# Antibody Fv variants against a NIPSNAP domain-containing protein

The target was a NIPSNAP domain-containing protein from Actinomycetota.

Target sequence: MILEVRTYRLKPGTSGEFLRVMREESVPLLERAGLRVVDFGRSLVAEDGHEEAYLIRAFGSLEEHERQEREFYGSEAWLTGPREAIVSRIESYHTIVMEASEEAVKALGQR

Starting Fv, numbered sequentially along each chain: VH: QITLKESGPTLVKPTQTLTLTCTVSGFSLLLYYVHWIRQPPGKALEWLGVISRQGYTNYNAAFMSRLTITKDNSKNQVVLTMNNMDPVDTATYYCARFDILFLILEYWGQGTLVTVSS VL: DIQMTQSPSSLSASVGDRVTITCKASQDSGNPVAWYQQKPGKAPKLLIYDVKRRATGVPDRFSGSGYGTDFTFTISSLQPEDIATYFCQQSGVEPFTFGQGTKLEIK

A model of the two together, with the target as the first chain:
Amino acid sequence: MILEVRTYRLKPGTSGEFLRVMREESVPLLERAGLRVVDFGRSLVAEDGHEEAYLIRAFGSLEEHERQEREFYGSEAWLTGPREAIVSRIESYHTIVMEASEEAVKALGQR
Amino acid sequence: QITLKESGPTLVKPTQTLTLTCTVSGFSLLLYYVHWIRQPPGKALEWLGVISRQGYTNYNAAFMSRLTITKDNSKNQVVLTMNNMDPVDTATYYCARFDILFLILEYWGQGTLVTVSS
Amino acid sequence: DIQMTQSPSSLSASVGDRVTITCKASQDSGNPVAWYQQKPGKAPKLLIYDVKRRATGVPDRFSGSGYGTDFTFTISSLQPEDIATYFCQQSGVEPFTFGQGTKLEIK
Repeated sequence: MILEVRTYRLKPGTSGEFLRVMREESVPLLERAGLRVVDFGRSLVAEDGHEEAYLIRAFGSLEEHERQEREFYGSEAWLTGPREAIVSRIESYHTIVMEASEEAVKALGQR
Repeated sequence: QITLKESGPTLVKPTQTLTLTCTVSGFSLLLYYVHWIRQPPGKALEWLGVISRQGYTNYNAAFMSRLTITKDNSKNQVVLTMNNMDPVDTATYYCARFDILFLILEYWGQGTLVTVSS
Repeated sequence: DIQMTQSPSSLSASVGDRVTITCKASQDSGNPVAWYQQKPGKAPKLLIYDVKRRATGVPDRFSGSGYGTDFTFTISSLQPEDIATYFCQQSGVEPFTFGQGTKLEIK
């Protein structure tokens, strides 16, 4: 299976609101759309004083990753929902896509 | 320092296959989508298609029967192939970098004019 | 497909004038609407994205507004270097679609 790890560098002073919108609006919307959210949160360590956050999602295959990402970010629910609040707070982001076992993904999802 | 540059033939005969290469610099094709867009002389821009970071493609339905987009990440190249060219396909062809999260085409190549005539 | 209908098709204005260009979408796809400047022989340059946000390095005289299907692009005080064609674009639904453009001339 496929694991996506996305990290965000946030605009100064925005991480609290970014994470609240992620928890209360974006993650529920992702899950309602059938996307698997493994974890999200803030970075415990600020690199060079920057506010940073992460989102971890899982997919059955690279084909599913591409299809679900394109469908979700092009959806009316996202475009007219939390997108503006999320995207406006992102300075930059970085994404890694890797293989992982179901067992590893489940272990990551434990809090 | 972010650049895209289109290269290939500038004159193509009807029925021939067009092959254009977009060479990118200053960013990785593993991190960004690349789109192909064309502009017929004096007309609006027309979106042709996209290749994703993982190499998956989507094409404008009007062109999908004769359009192929591929890439070589190690060569920093994205290739457009369009079969069965017709004089109506005369246009300036652009490649552009797309950010799927921000939904923007921020960086464009300078474009290359392709003339299709006998 | 979403049609983007732009007006006017051409416009002549004096330096210092306020210029307004409109764009109408055939249906609502959200707010990922952008505005581009294109000078003769050059590639399009992104000015505005997400209806109202200026791209990096774009002067404050350029602005955007709108919602639903109706969008407006404004140059608050026209400068000589603003001679170009301007067009809107939607990126909410593939295929991405563009307005036919407004040629702006200085008089």

All structures and binding outcomes here were predicted by computation, and none was measured in an assay.

## Heavy Y33E

The first candidate replaced heavy Y33 in CDR-H1, which only grazed target E66. My read on Y33E was a large gain in predicted affinity. The glutamate formed a salt bridge with target R70, which in this setting probably outweighed the like charge of nearby target E66. This candidate became the current lead.

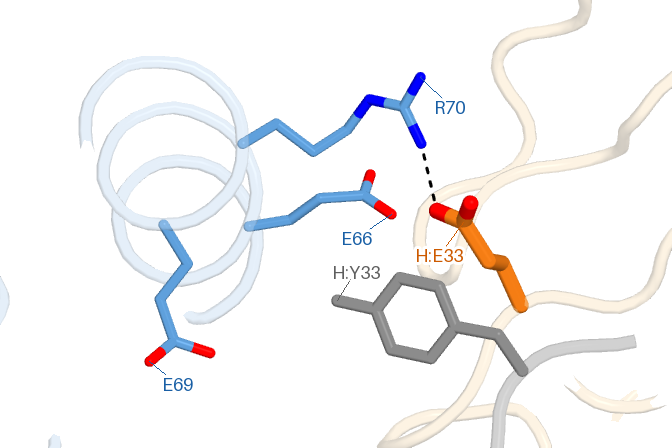
Heavy Y33E, with the old side chain gray, the new one orange, and target E66, E69 and R70 blue. Throughout, dashed lines are the polar contacts of just the one model drawn; a bond that most other predictions lack is treated as absent in the text.

## Heavy L103I

Heavy L103 in CDR-H3 rested against target R83. Relative to the current lead, L103I made a far better predicted binder and was kept. Isoleucine also lay against R83, while heavy R53 gained a hydrogen bond to target H65 and some other contacts lapsed. Branching nearer the backbone may have suited the loop, but the contacts did not explain so large a gain.

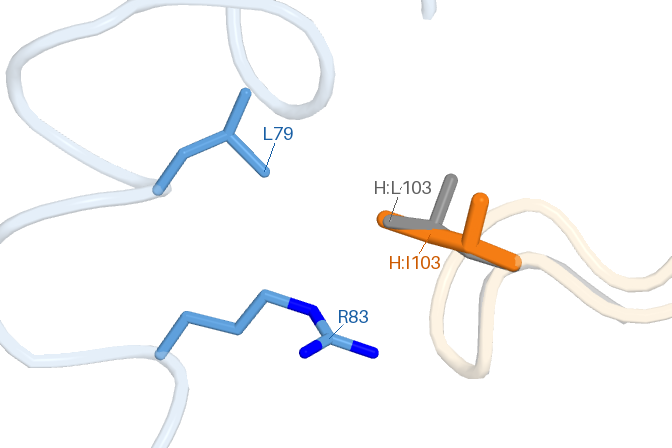
Heavy L103I beside target L79 and R83.

## Heavy L101I

In the same loop, heavy L101 nestled against target Y73, V87 and Y93, and its backbone hydrogen-bonded to target R83. L101I left the Fv a much weaker predicted binder. Isoleucine kept most of these contacts but exchanged target V87 for R6, suggesting that this hydrophobic site was sensitive to side-chain shape.

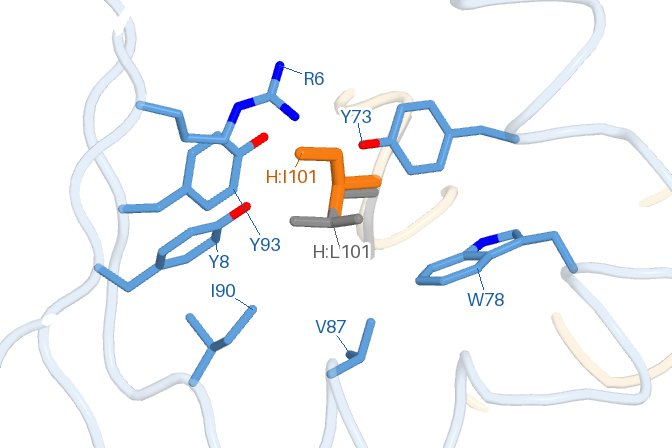
Heavy L101I among target R6, Y73, V87 and Y93.

## Heavy F102Q

Neighboring heavy F102 lay against target V87, I90 and Y93, with a backbone hydrogen bond to target R83. I read F102Q as a large loss in predicted affinity. The Fv could not be placed reliably, so no new contacts could be assigned. A polar amide was probably a poor replacement for a ring covering a hydrophobic patch.

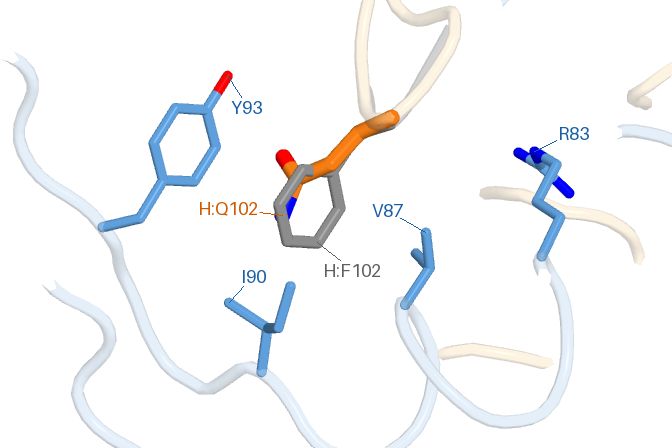
Heavy F102Q with target R83, V87, I90 and Y93.

## Heavy Q54E + I103L

Heavy Q54 in CDR-H2 touched target E63 and E66, and heavy I103 touched target R83. Compared with the current lead, the pair gave a far poorer predicted binder. Heavy E54 added contact with target L62 but put a negative charge beside two glutamates, while heavy L103 still met R83. Repulsion may have contributed, although undoing L103I could have been enough.

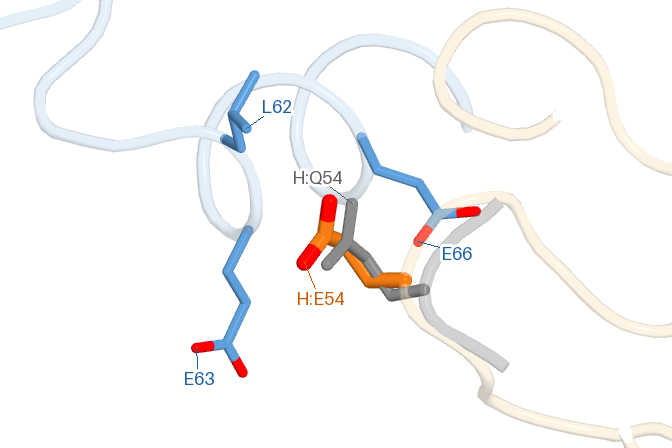
Heavy Q54E near target L62, E63 and E66.

## Heavy Q54R + I103K

Positive side chains next replaced heavy Q54, beside target E63 and E66, and heavy I103, beside target R83. These substitutions left predicted binding much weaker. The arginine touched target L62 and E66 without forming a salt bridge, and the lysine met target L79 instead of R83. Repulsion between lysine and R83 was plausible, but neither substitution was isolated.

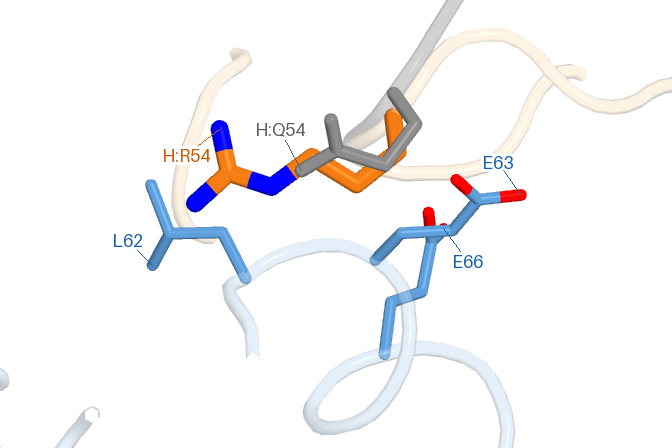
Heavy Q54R near target L62, E63 and E66.

## Heavy D99V + L101Q

In CDR-H3, heavy D99 touched and hydrogen-bonded to target Y93, while heavy L101 contacted target Y73, V87 and Y93. My reading of the pair was a large drop in predicted affinity. No dependable bound arrangement emerged. Valine lacks a hydrogen-bonding side chain and glutamine is polar for so hydrophobic a site, so either could have contributed.

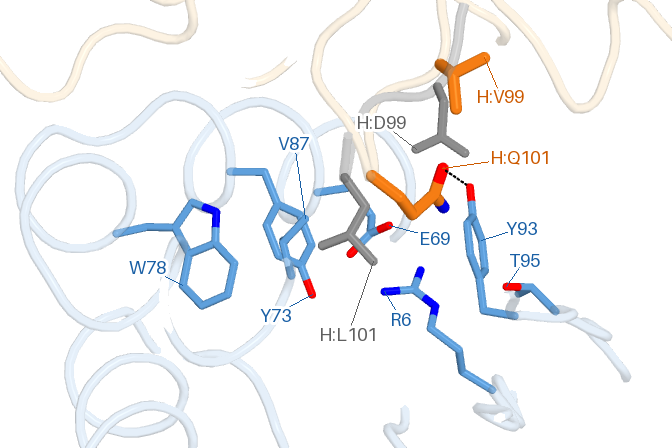
Heavy D99V + L101Q with target R6, Y73, V87 and Y93.

## Heavy R53Y + Q54N

Heavy R53 in CDR-H2 formed a salt bridge with target E69 and hydrogen bonds with target H65 and E66. Heavy Q54 touched target E63 and E66. Against the current lead, this candidate was a far poorer predicted binder. Both new residues engaged only E66, the asparagine with a hydrogen bond. Losing the charge pair and the wider hold on this helix was the likely cost.

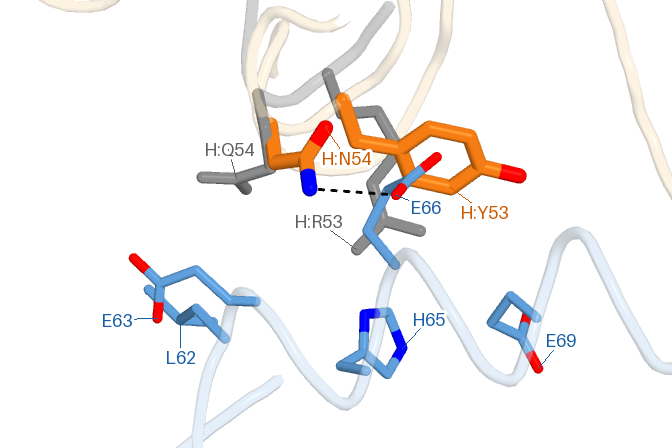
Heavy R53Y + Q54N facing target E63, H65, E66 and E69.

## Heavy Y56H + light P32L

Heavy Y56 in CDR-H2 hydrogen-bonded to target E63, whereas light P32 in CDR-L1 had no lasting target contact. The pair left the Fv a stronger predicted binder and was carried forward. Histidine preserved the hydrogen bond, leucine brushed target L79 and R83, and heavy R53 traded its bond to target H65 for a salt bridge with target E66. Either substitution, or both, may have helped.

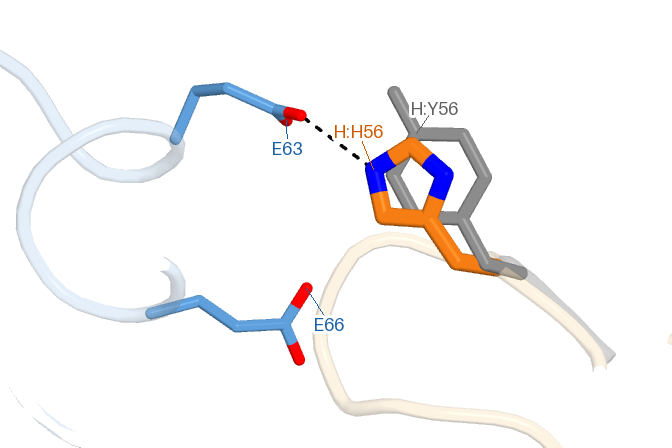
Heavy Y56H beside target E63 and E66.

## Light D50S

Light D50 in CDR-L2 formed a salt bridge with target R83. My read on D50S was a loss in predicted affinity. Serine still hydrogen-bonded to R83, but heavy I103 lost contact with that arginine. A neutral hydroxyl apparently could not replace the complementary charge.

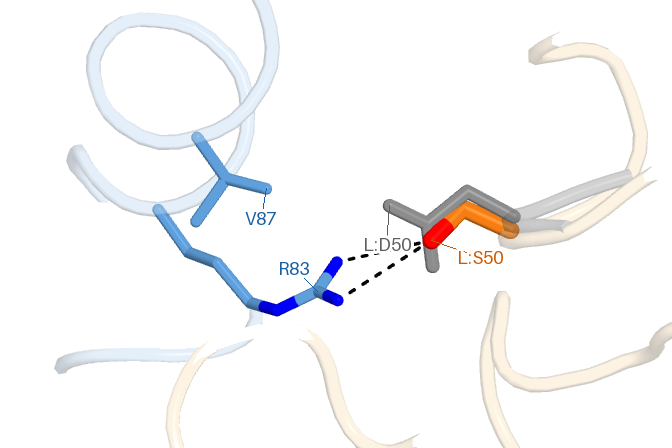
Light D50S with target R83 and V87.

## Light G30Y

Light G30 in CDR-L1 made no consistent contact with the target. Relative to the current lead, G30Y gave a roughly equivalent predicted binder and was not adopted. Tyrosine reached target L79 and T80, but the added contact evidently brought little net benefit.

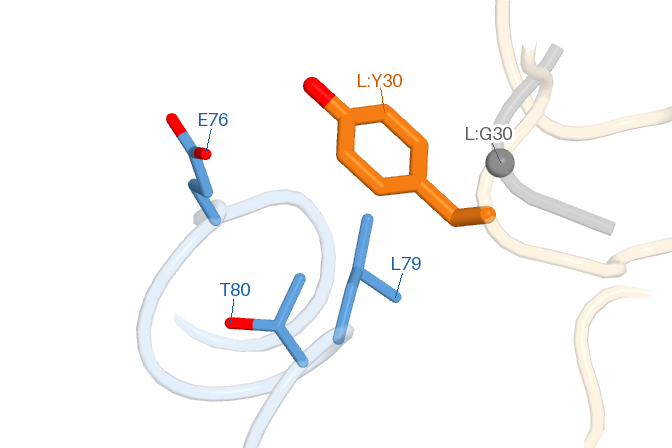
Light G30Y near target E76, L79 and T80.

## Light S29T + G30Y

Neither light S29 nor light G30 in CDR-L1 held onto the target. Replacing both left predicted binding about as strong, and the current lead stood. Tyrosine lay against target E76, L79 and T80, while threonine found no steady partner, probably explaining why it added little.

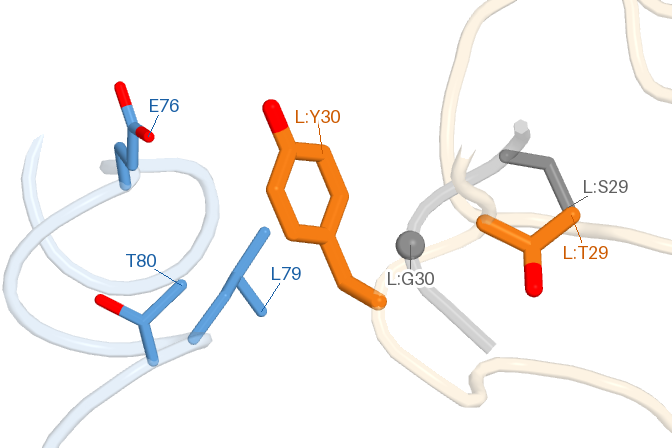
Light S29T + G30Y near target E76, L79 and T80.

## Heavy H56Y + light G92L

Heavy H56 hydrogen-bonded to target E63, and light G92 in CDR-L3 had no stable target contact. I read the pair as no real difference in predicted affinity, and it was not kept. Tyrosine only skimmed target E66, and leucine made no regular contact. New contacts from heavy R53 to target H65 and heavy I100 to target Y73 may have offset those lost.

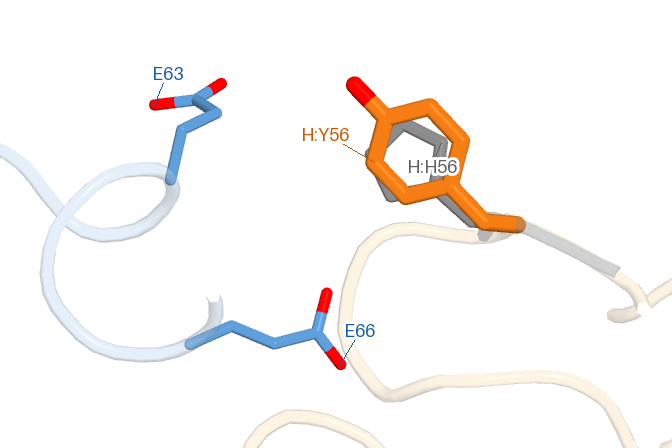
Heavy H56Y beside target E63 and E66.

## Heavy D99E + light R53F

Heavy D99 hydrogen-bonded to target Y93, while light R53 in CDR-L2 formed a salt bridge with target E84 and touched S88. This candidate was predicted to bind about as well as the current lead, which stayed. Glutamate retained the hydrogen bond, and phenylalanine lay against E84 and S88. The salt bridge thus seemed replaceable, although opposing effects could have cancelled.

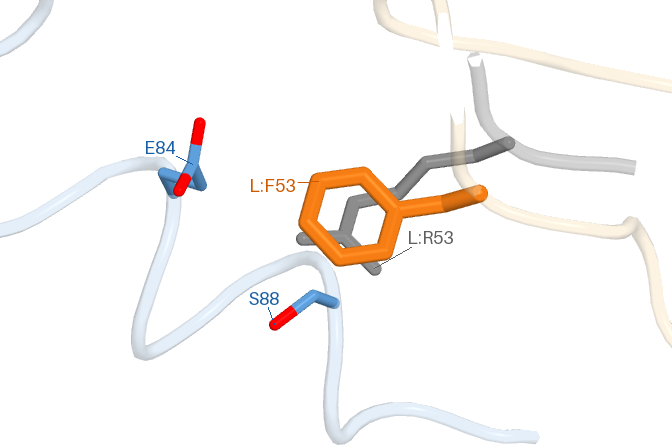
Light R53F with target E84 and S88.

## Heavy L31F + R53K

Heavy L31 in CDR-H1 grazed target H65, T95 and V97, and heavy R53 formed salt bridges with target E66 and E69. The substitutions left the Fv a weaker predicted binder. Phenylalanine settled against V97, while lysine kept only the E69 bridge. Arginine's broader charged group may span two carboxylates better, though L31F could have shared responsibility.

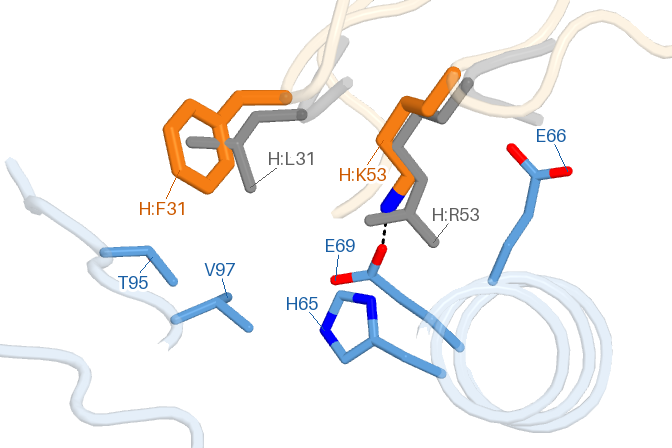
Heavy L31F + R53K with target H65, E66, E69, T95 and V97.

## Light G30Y + G92L

Light G30 and G92, in CDR-L1 and CDR-L3, both lacked persistent target contacts. My read on the pair was a gain in predicted affinity, and it became the current lead. Tyrosine rested on target E76 and L79, and leucine lightly touched L79. Since G30Y alone had changed little, G92L apparently mattered here, perhaps by helping to enclose L79, although it was never tried alone.

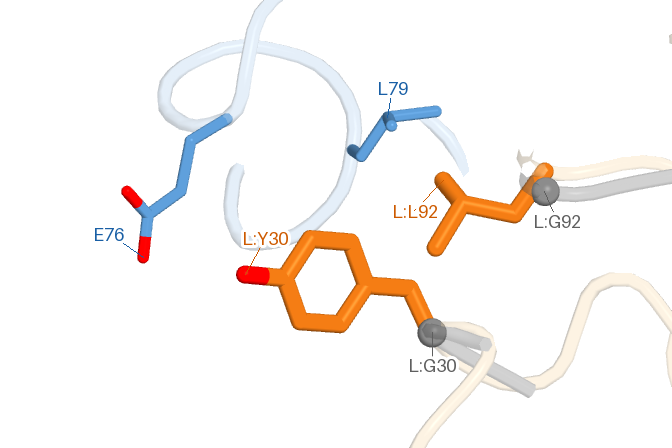
Light G30Y + G92L beside target E76 and L79.

## Heavy E33Y + Q54M

Heavy E33 formed a salt bridge with target R70 close to target E66, and heavy Q54 touched target L62, E63 and E66. Relative to the current lead, the pair made a comparable predicted binder and was not retained. Tyrosine only brushed E66 and R70, while methionine kept glutamine's contacts. Methionine or the intervening substitutions may have compensated for the lost bridge, but the contacts did not settle this.

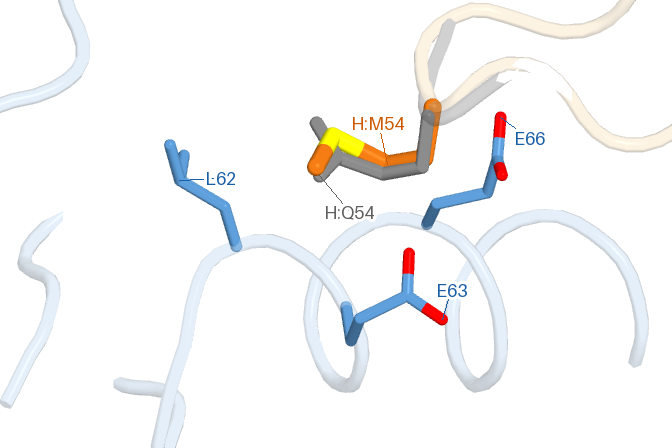
Heavy Q54M near target L62, E63 and E66.

## Heavy L101Q

Heavy L101 in CDR-H3 sat against target Y73, V87 and Y93. L101Q left the Fv a weaker predicted binder. Glutamine hydrogen-bonded to target R6 and Y73 but, like isoleucine, lost V87. The new bonds probably did not repay the lost hydrophobic contact and the cost of burying an amide.

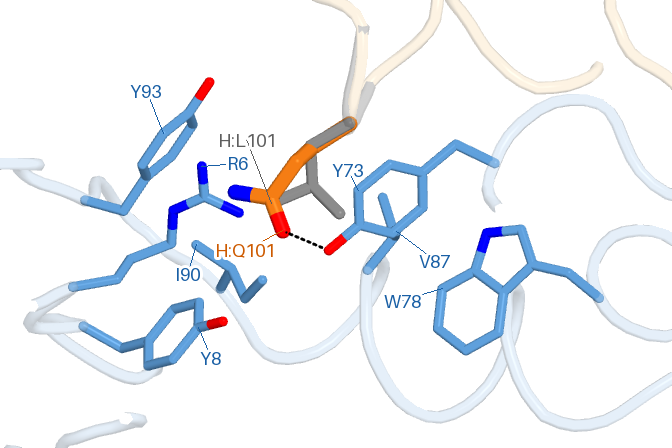
Heavy L101Q among target R6, Y73, V87 and Y93.

## The resulting design and what the predictions favored

The best design came from the light G30Y + G92L candidate. It carried heavy Y33E + Y56H + L103I and light G30Y + P32L + G92L, and was predicted to bind far better than the starting Fv.

Its sequence: VH: QITLKESGPTLVKPTQTLTLTCTVSGFSLLLYEVHWIRQPPGKALEWLGVISRQGHTNYNAAFMSRLTITKDNSKNQVVLTMNNMDPVDTATYYCARFDILFIILEYWGQGTLVTVSS VL: DIQMTQSPSSLSASVGDRVTITCKASQDSYNLVAWYQQKPGKAPKLLIYDVKRRATGVPDRFSGSGYGTDFTFTISSLQPEDIATYFCQQSLVEPFTFGQGTKLEIK

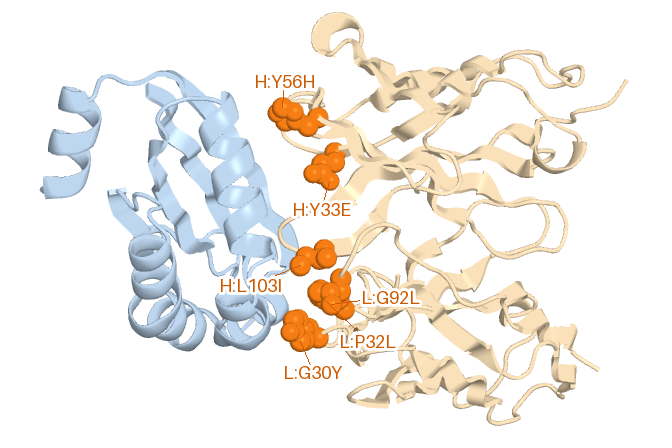
The whole final complex, with the target pale blue, the binder pale orange, and side chains that differ from the start as orange spheres.

The predictions favored a precisely shaped hydrophobic CDR-H3, with leucine at heavy 101 and phenylalanine at heavy 102 covering target Y73, V87, I90 and Y93, and isoleucine at heavy 103 against target R83. An acidic residue at heavy 99 maintained the hydrogen bond to target Y93.

Around that core, they favored complementary charges: arginine at heavy 53 for target E66 and E69, and aspartate at light 50 for target R83. Glutamate at heavy 33, facing target R70, helped greatly at first but was dispensable in a later combination. Light Y30, L32 and L92 near target L79, and heavy H56 near target E63, were favored only as members of pairs.

The predictions argued against glutamine at heavy 101 or 102, isoleucine at heavy 101, and removing the charge at light 50. Combinations that replaced heavy R53 or I103 were also ones to avoid, even when the replacement looked conservative.